Shaping a minibinder against an alphaproteobacterial ribokinase

This site on ribokinase from Alphaproteobacteria poses a mixed chemical problem. Its strands carry nonpolar side chains and backbone groups available for hydrogen bonding, while the surrounding loops hold both acidic and basic residues. A 71-residue minibinder has to fit this surface while compensating for the water it strips from polar groups.

Target sequence: MITVFGSLNVDLLFNLDRLPAPGETVLTREIVQLPGGKGANQATAAAKAGAPTRFVGCVGEDGLGAPVLASLTAAGCDVSGVREVPGATGTAVVMVERSGENQIVVGSGANMAVVASMLESVALGPGDTLVCQMEIPPEATAAALAAARRAGARTILNLAPARPLPPEVLADVDLLIVNEGEAAVLAGSAAPPLETARGLAAAHELTCVVTLGGDGALAVTPDGRGCRVGTLAVQAVDTVGAGDAFVGVLAASLDVGMGLPNALHRASVAAGLTCTRPGAAAALPDAAEIDGRLSALARPVDLGDG

Starting binder: GKLILPFTGYQVEFEMDTDNPNDFAIGRQILLAILELEEYKLEVEGEDTTAAIAEVKQALKELDEAEKAAQ

The predicted pose of the binder on its target:
């Protein structure tokens, strides 16, 4: 069972003719509401990829979280662990001009009410997987990882957005997923991704996965062994949500008993498919779509241990 | 009515349906997101955003008053 402990947002998209200049007022009558939040997106991706999945997080009493909960439920995700709290649902305010340029303002809202004690009603144990991101209070994330580790569950952390972490938090992580920028922030240097992954994997006794955008992904296990996967040759329409697709599908594939190379292969296919359609949650593929495209991507390459 | 969303350096005018309670919730949510950003700039980045914060708080107050008047 996958438990995603994380953020739920409503994305509020303003379709503008152009982004305003300084001091300018621009009129809009149209605000598009879309499901968002890295937690909700990763839970959707995992559930659609065929793993039993629940989401634990907070929504506001403003009613704006209800469509996101409905989207999670439609994907097959259990949302019984979601709490409604006073205040606003988390929000990404996105202003998009006709050219496709955008500006984003994020309001954390109800996501700041998430606490690790919310997991006490979830019987985490061996055979379970906890998935976290970096969009809820850091202390809630740290406590949740520690509690899941003590219970014998697998712990997955997607360090998004990037921030430095204390070594004691990383000691509770089995699988760390970062992009190149996030890896550099965490490592405190801009070394090549494979070197960074090997350093992090050895220092913290974890598997480190680094996503490389159009160059695919690599993974290094605690013993230093690496593997690399490419990406689908696709024309990208919208890369938003590709990272969440990768995380959710990787988690789902590992939870159902796939080995790491096969899980990376499946996750990279999912991220590529997500890029071919607009939206974050709306672009996430199901298991049939992913598995039908596996042969279009070469199998992962063993990088050895050094 | 009209709601002015005071982003730093520019504004977006949102046309609200005062008969739709969801539009009040949307407007409030956007203003709270802007407020969080301006407070972060003041407290963490050292940018003097006190005037922008006051403007957003005033917009929130006006939104709350408009919502009460619509009930």
């Amino acid at each position: 069972m996958i438990t995603v402990f994380g953020s739920l947002n409503v994305d509020l998209l303003f379709n503008l003719d152009r982004l305003p200049a300084p001091g300018e007022t621009v009129l809009t009558r149209e605000i598009v509401q879309l499901p968002g939040g890295k937690g909700a997106n990763q839970a959707t991706a995992a559930a659609k990829a065929g793993a039993p999945t629940r989401f634990v997080g907070c929504v506001g009493e403003d009613g704006l979280g209800a469509p996101v909960l409905a989207s999670l439920t439609a994907a097959g995700c259990d949302v019984s662990g979601v709490r409604e709290v006073p205040g606003a649902t988390g929000t990404a305010v996105v202003m998009v001009e006709r050219s496709g340029e955008n500006q984003i303002v994020v309001g954390s809202g109800a996501n700041m009410a998430v606490v690790a004690s919310m997991l006490e009603s979830v019987a985490l144990g061996p055979g379970d997987t906890l998935v976290c991101q970096m969009e809820i209070p850091p202390e809630a994330t740290a406590a949740a990882l520690a509690a899941a580790r003590r219970a014998g569950a697998r712990t997955i952390l997607n360090l998004a957005p990037a921030r430095p972490l204390p070594p004691e938090v990383l000691a509770d992580v089995d699988l760390l997923i970062v992009n190149e920028g996030e890896a550099a922030v965490l490592a405190g240097s801009a070394a090549p991704p494979l070197e960074t992954a090997r350093g992090l994997a050895a220092a913290h006794e974890l598997t480190c996965v680094v996503t490389l955008g159009g160059d695919g992904a690599l993974a290094v296990t605690p013993d230093g062994r690496g593997c690399r996967v490419g990406t689908l040759a696709v024309q990208a329409v919208d890369t938003v949500g590709a990272g969440d697709a990768f995380v959710g599908v990787l988690a789902a594939s590992l939870d159902v008993g796939m080995g790491l190379p096969n899980a990376l292969h499946r996750a990279s296919v999912a991220a590529g498919l997500t890029c071919t359609r607009p939206g974050a949650a709306a672009a996430l593929p199901d298991a049939a779509e992913i598995d039908g495209r596996l042969s279009a991507l070469a199998r992962p390459v063993d990088l050895g241990d050094g | 009515g009209k709601l002015i969303l005071p982003f730093t350096g520019y504004q977006v005018e949102f046309e609200m349906d005062t008969d739709n309670p969801n539009d009040f919730a949307i407007g409030r949510q956007i203003l709270l997101a802007i407020l969080e950003l301006e407070e972060y700039k003041l407290e963490v980045e050292g940018e003097d955003t006190t005037a922008a914060i006051a403007e957003v708080k005033q917009a929130l107050k006006e939104l709350d008053e408009a919502e009460k008047a619509a009930q």

Every structure and outcome here is computed, and none is measured. In the starting model, the binder's second strand pairs with the target backbone at V26 and T28, while its first helix lies across target L12, L64 and V93. Each trial makes a change to the incumbent, the best design so far, and is compared with it.

1. What does L37Y do in the binder's first helix, where leucine rests against target V105? The variant scores about level with the incumbent, so leucine stays. Tyrosine also rests on V105, and elsewhere binder I26 reaches target Q33 and binder Q29 reaches target A88. Either side chain seems able to cover the valine, and the added contacts bring no evident benefit.

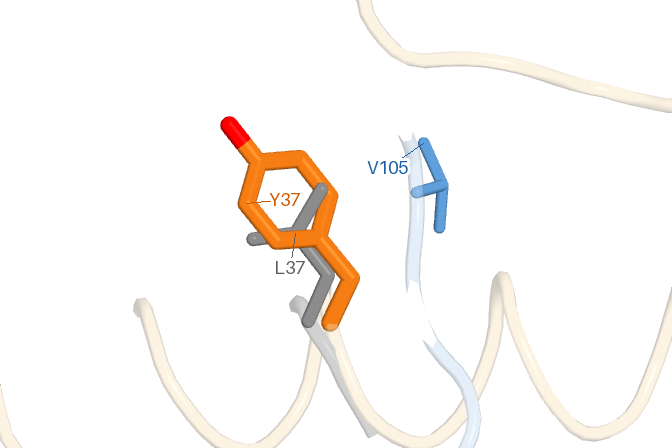
Binder change L37Y is shown beside target V105, with the old side chain gray, the new one orange and target residues blue. The close-ups each come from a single predicted structure, whose polar contacts are dashed; the discussion ignores those that don't recur across predictions.

2. How does N22D fare, at a first-helix position that only grazes target Q33 and L64? Predicted binding is essentially unchanged, and the incumbent stands. The variant cannot be placed reliably on the target, so its contacts are unknown. A residue so lightly engaged may have little to gain or lose by taking on a charge.

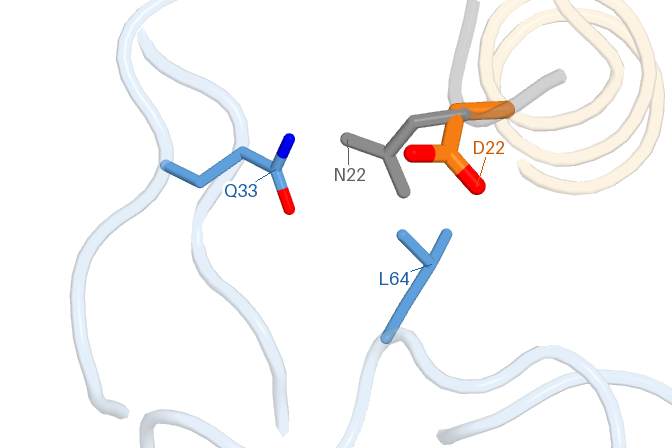
Binder change N22D is shown with target Q33 and L64.

3. What follows from L5R, which replaces a first-strand leucine lying against target F14? The change is predicted to impair binding and is dropped. No dependable pose emerges, but a plausible reason is that leucine covers the aromatic ring at little cost, whereas arginine would have to shed water from its charged end to settle there.

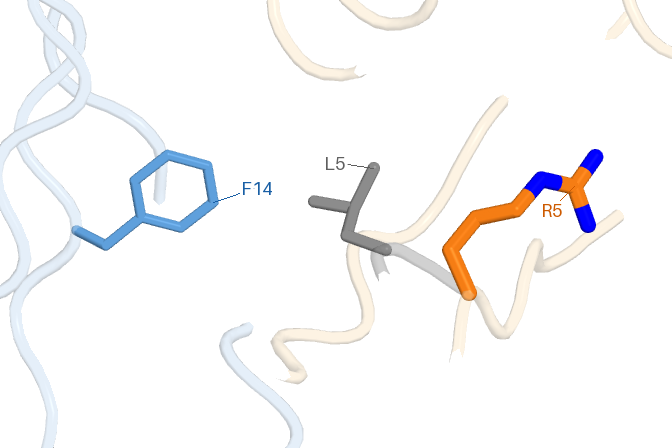
Binder change L5R is shown with target F14.

4. What is the effect of Y10D, at a binder loop tyrosine that touches target P20, M95 and Q103 and hydrogen-bonds to Q103? The variant scores below the incumbent, and tyrosine is retained. Its placement on the target is uncertain. Aspartate is probably too short to span these residues, and its charge is a poor match for proline and methionine.

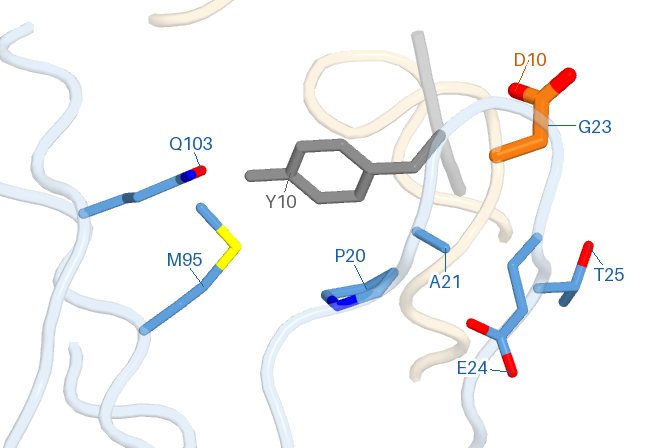
Binder change Y10D is laid onto the earlier design's pose, with target P20, A21, G23, E24, T25, M95 and Q103.

5. How does the second strand respond to F14S, where the binder's phenylalanine leans on target I31? Serine is predicted to impair binding, so it is not kept. The model offers no trustworthy arrangement to inspect. A small polar side chain would likely leave the isoleucine uncovered and give up the nonpolar packing that the ring supplies.

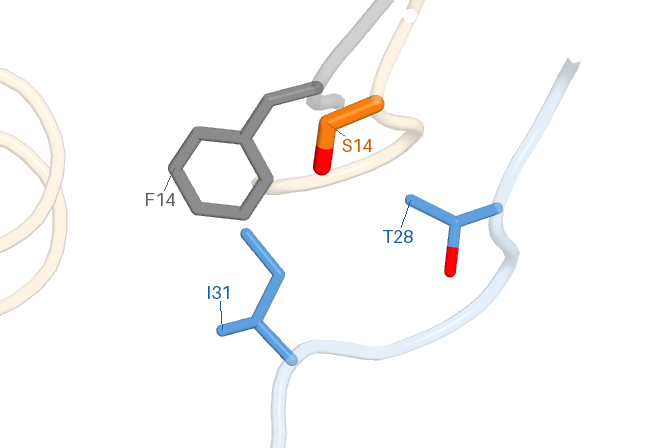
Binder change F14S is shown with target T28 and I31.

6. What happens with E13Y, at a second-strand glutamate that touches target L27 and pairs through its backbone with target V26 and T28? This design scores below the incumbent and is set aside. Its pose is unresolved, and the earlier contacts do not explain the result, since tyrosine could in principle make the same backbone bonds. The ring's bulk or the missing charge may be responsible.

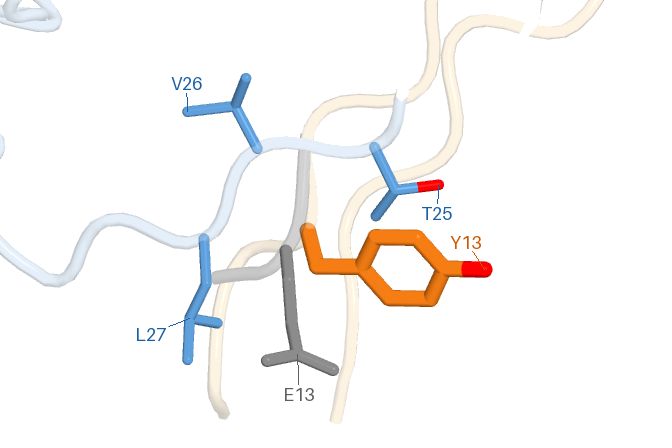
Binder change E13Y is shown with target T25, V26 and L27.

7. Where does I26F leave the design, given that this first-helix isoleucine sits against target L64? The change is predicted to impair binding, and isoleucine remains. With no reliable pose, the reason is tentative. Both residues are nonpolar, so shape is the likelier issue: a broad, rigid ring may not fit where a compact branched chain does.

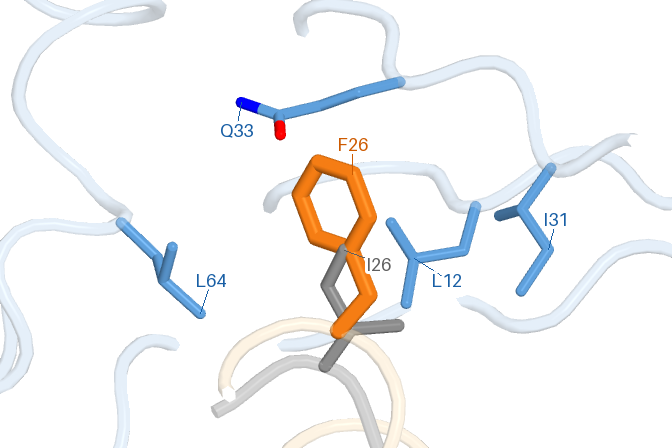
Binder change I26F is shown with target L12, I31, Q33 and L64.

8. What comes of Q29D, when this first-helix glutamine touches target L64 and T91 and hydrogen-bonds to target T91 and the T89 backbone? The variant scores far above the incumbent and takes its place. Aspartate keeps the L64 contact and meets target A88, but it loses those hydrogen bonds and sits near the like charge of target D62. These contacts do not explain the gain. A shorter side chain might let the helix seat more comfortably, though that is conjecture.

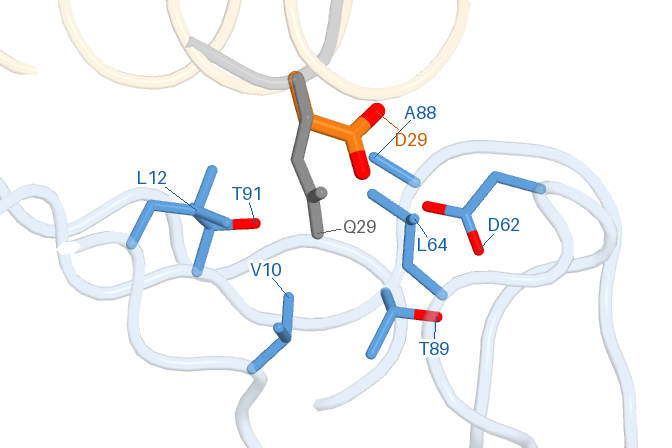
Binder change Q29D is shown with target V10, L12, D62, L64, A88, T89 and T91.

9. What does Q11G do to a binder loop residue that touches and hydrogen-bonds to target T25, while its backbone pairs with target E24 and V26? It scores about the same as the incumbent, which now carries Q29D, and is not adopted. Glycine loses the T25 contacts but preserves the backbone pairing. This suggests that the main chain does most of the work here.

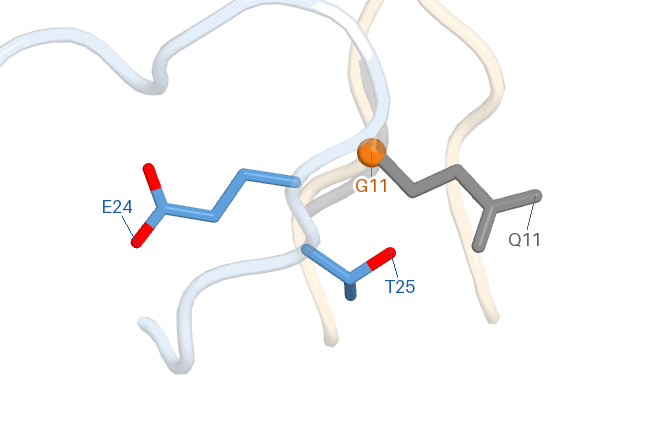
Binder change Q11G is shown with target E24 and T25.

10. How does Q11E compare, putting a charge on that same residue beside target T25? Predicted binding hardly moves, so glutamine stays. Glutamate reproduces the backbone pairing and the interactions with T25, while binder Y10 loses touch with target M95. The similar shapes of glutamine and glutamate probably let one stand in for the other.

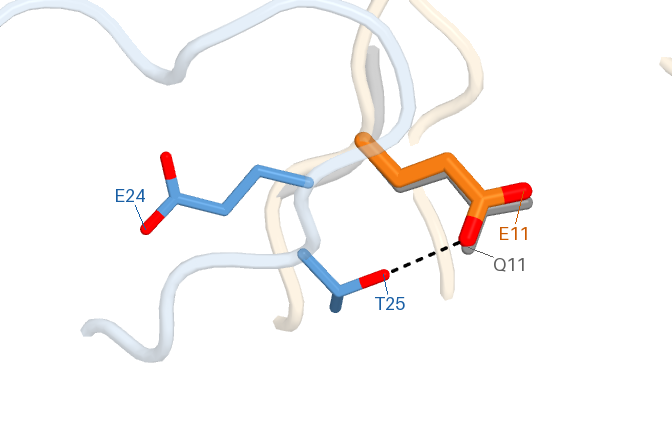
Binder change Q11E is shown with target E24 and T25.

11. What results from F14W, now that the binder's phenylalanine lies against target T28 and I31? The change is predicted to improve binding and joins Q29D in the incumbent. Tryptophan keeps those neighbors, reaches target R29 and hydrogen-bonds to its backbone, while binder I26 gains contact with target L12. The indole offers a wider face and an NH donor that phenylalanine lacks. Together with the serine result, this suggests that the position rewards a large aromatic surface.

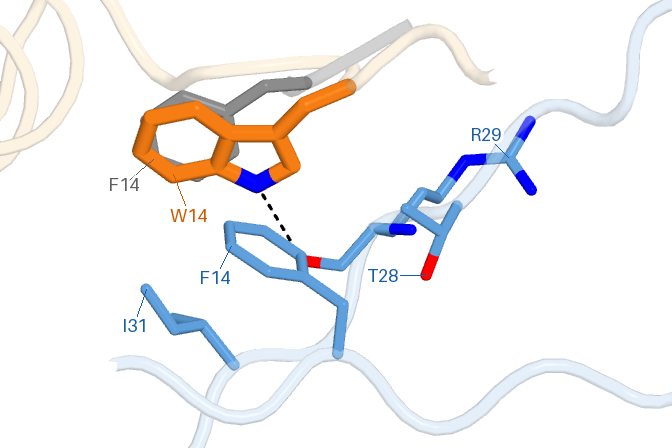
Binder change F14W is shown with target F14, T28, R29 and I31.

12. What about Q11L, with glutamine now touching target P20, hydrogen-bonding to the backbone of target A21 and E24, and pairing with target V26? The variant roughly ties with the incumbent and is not carried forward. Leucine keeps the P20 and V26 interactions, loses the A21 and E24 bonds, and meets target V96, E97 and R98, with a backbone bond to V96. Backbone pairing with V26 survives every substitution tried here, which may be why such different side chains score alike.

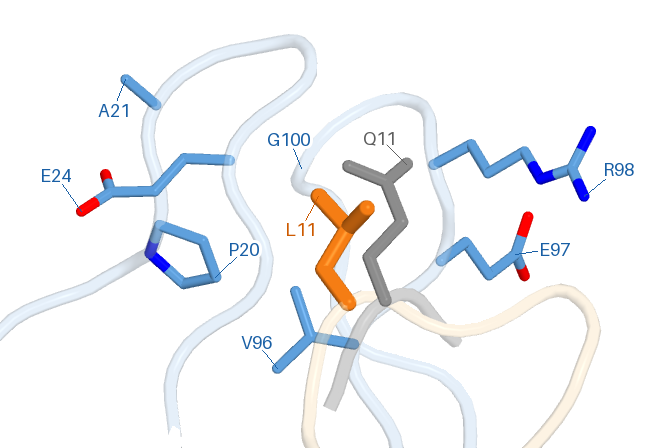
Binder change Q11L is shown with target P20, A21, E24, V96, E97, R98 and G100.

13. How does L3Y play out, at a first-strand leucine with no consistent contact with the target? It scores above the incumbent and is kept alongside F14W+Q29D. Tyrosine makes no lasting target contact either, and binder I26 loses its contact with target Q33. The interface does not account for the gain, although an indirect effect on the binder's own fold is possible.

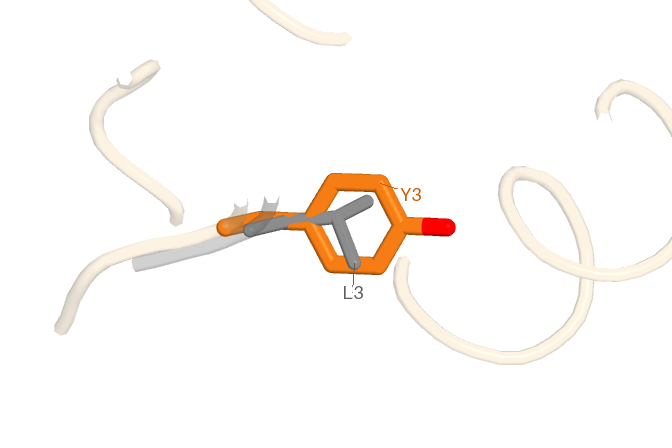
Binder change L3Y is shown with no target residue near enough to draw.

14. What is the consequence of Y10M, where the loop tyrosine now rests on target M95, Q103 and V105? The change is predicted to impair binding severely, and the incumbent holds. Methionine leaves those partners and touches only target P20. Nearby, binder G9 and Q11 gain backbone bonds to the target and binder L5 meets target F14, but binder I4, F7 and Q11 lose packing contacts. As with aspartate, the likely problem is the loss of a broad ring that bridges this patch, which a flexible nonpolar chain seems unable to replace.

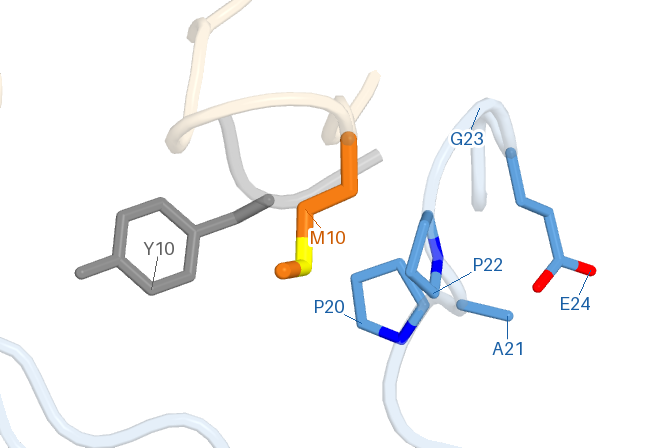
Binder change Y10M is shown with the old binder laid onto the new pose, beside target P20, A21, P22, G23 and E24.

15. What does E36N bring, at a first-helix glutamate that touches target G107 and S108 and hydrogen-bonds to the side chain and backbone of S108? The variant scores far below the incumbent and is discarded. The binder shifts, and asparagine instead bonds to target D62 and touches target A88. Among other rearrangements, binder Y10 gains target P20 but loses target V105. Glutamate's reach and carboxylate probably anchor the helix at S108 in a way that a shorter, neutral amide cannot, though this trial does not separate length from charge.

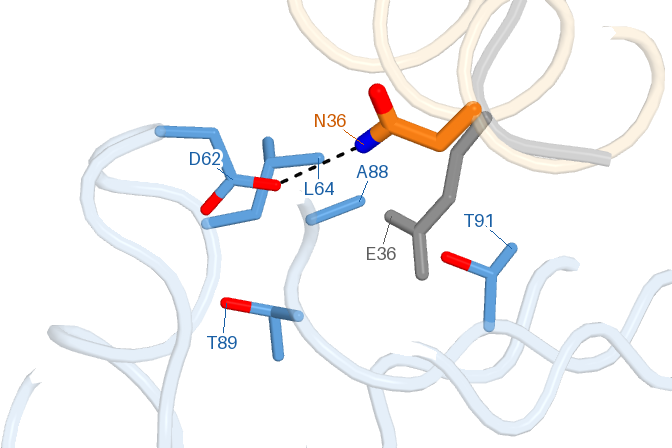
Binder change E36N is shown with the old binder laid onto the new pose, beside target D62, L64, A88, T89 and T91.

The best design overall carries L3Y+F14W+Q29D. It scores far above the starting binder, and its interface is predicted with confidence.

Final binder: GKYILPFTGYQVEWEMDTDNPNDFAIGRDILLAILELEEYKLEVEGEDTTAAIAEVKQALKELDEAEKAAQ

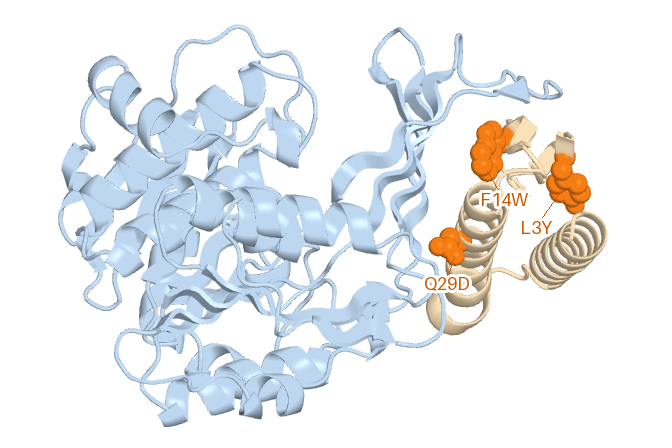
The whole final complex is shown with the target pale blue, the binder pale orange and the side chains that differ from the start as orange spheres.

Against this target, the predictions favor backbone pairing flanked by aromatic side chains. Binder positions 11, 13 and 15 pair with target V26 and T28, and binder E15 adds a salt bridge to target R29. Position 11 tolerates varied side chains, whereas position 13 does better with glutamate than tyrosine. Position 10 favors tyrosine over the patch formed by target M95, Q103 and V105. Position 14 favors tryptophan against target F14, T28, R29 and I31, probably for its packing, since its hydrogen bond is absent from the final model.

Along the binder helix, the predictions favor isoleucine at 26, aspartate at 29 and a glutamate at 36 that reaches target S108. Binder I30, which is untested, covers target L12, F14 and V93, and either leucine or tyrosine at 37 covers target V105. The preferences for binder D29 and Y3 have no clear explanation in the contacts, so they may not transfer to another scaffold. The changes to avoid on the binder, by these predictions, are removing the ring at 10 or 14, placing arginine at 5 or phenylalanine at 26, and trading the glutamate at 36 for a short, neutral amide.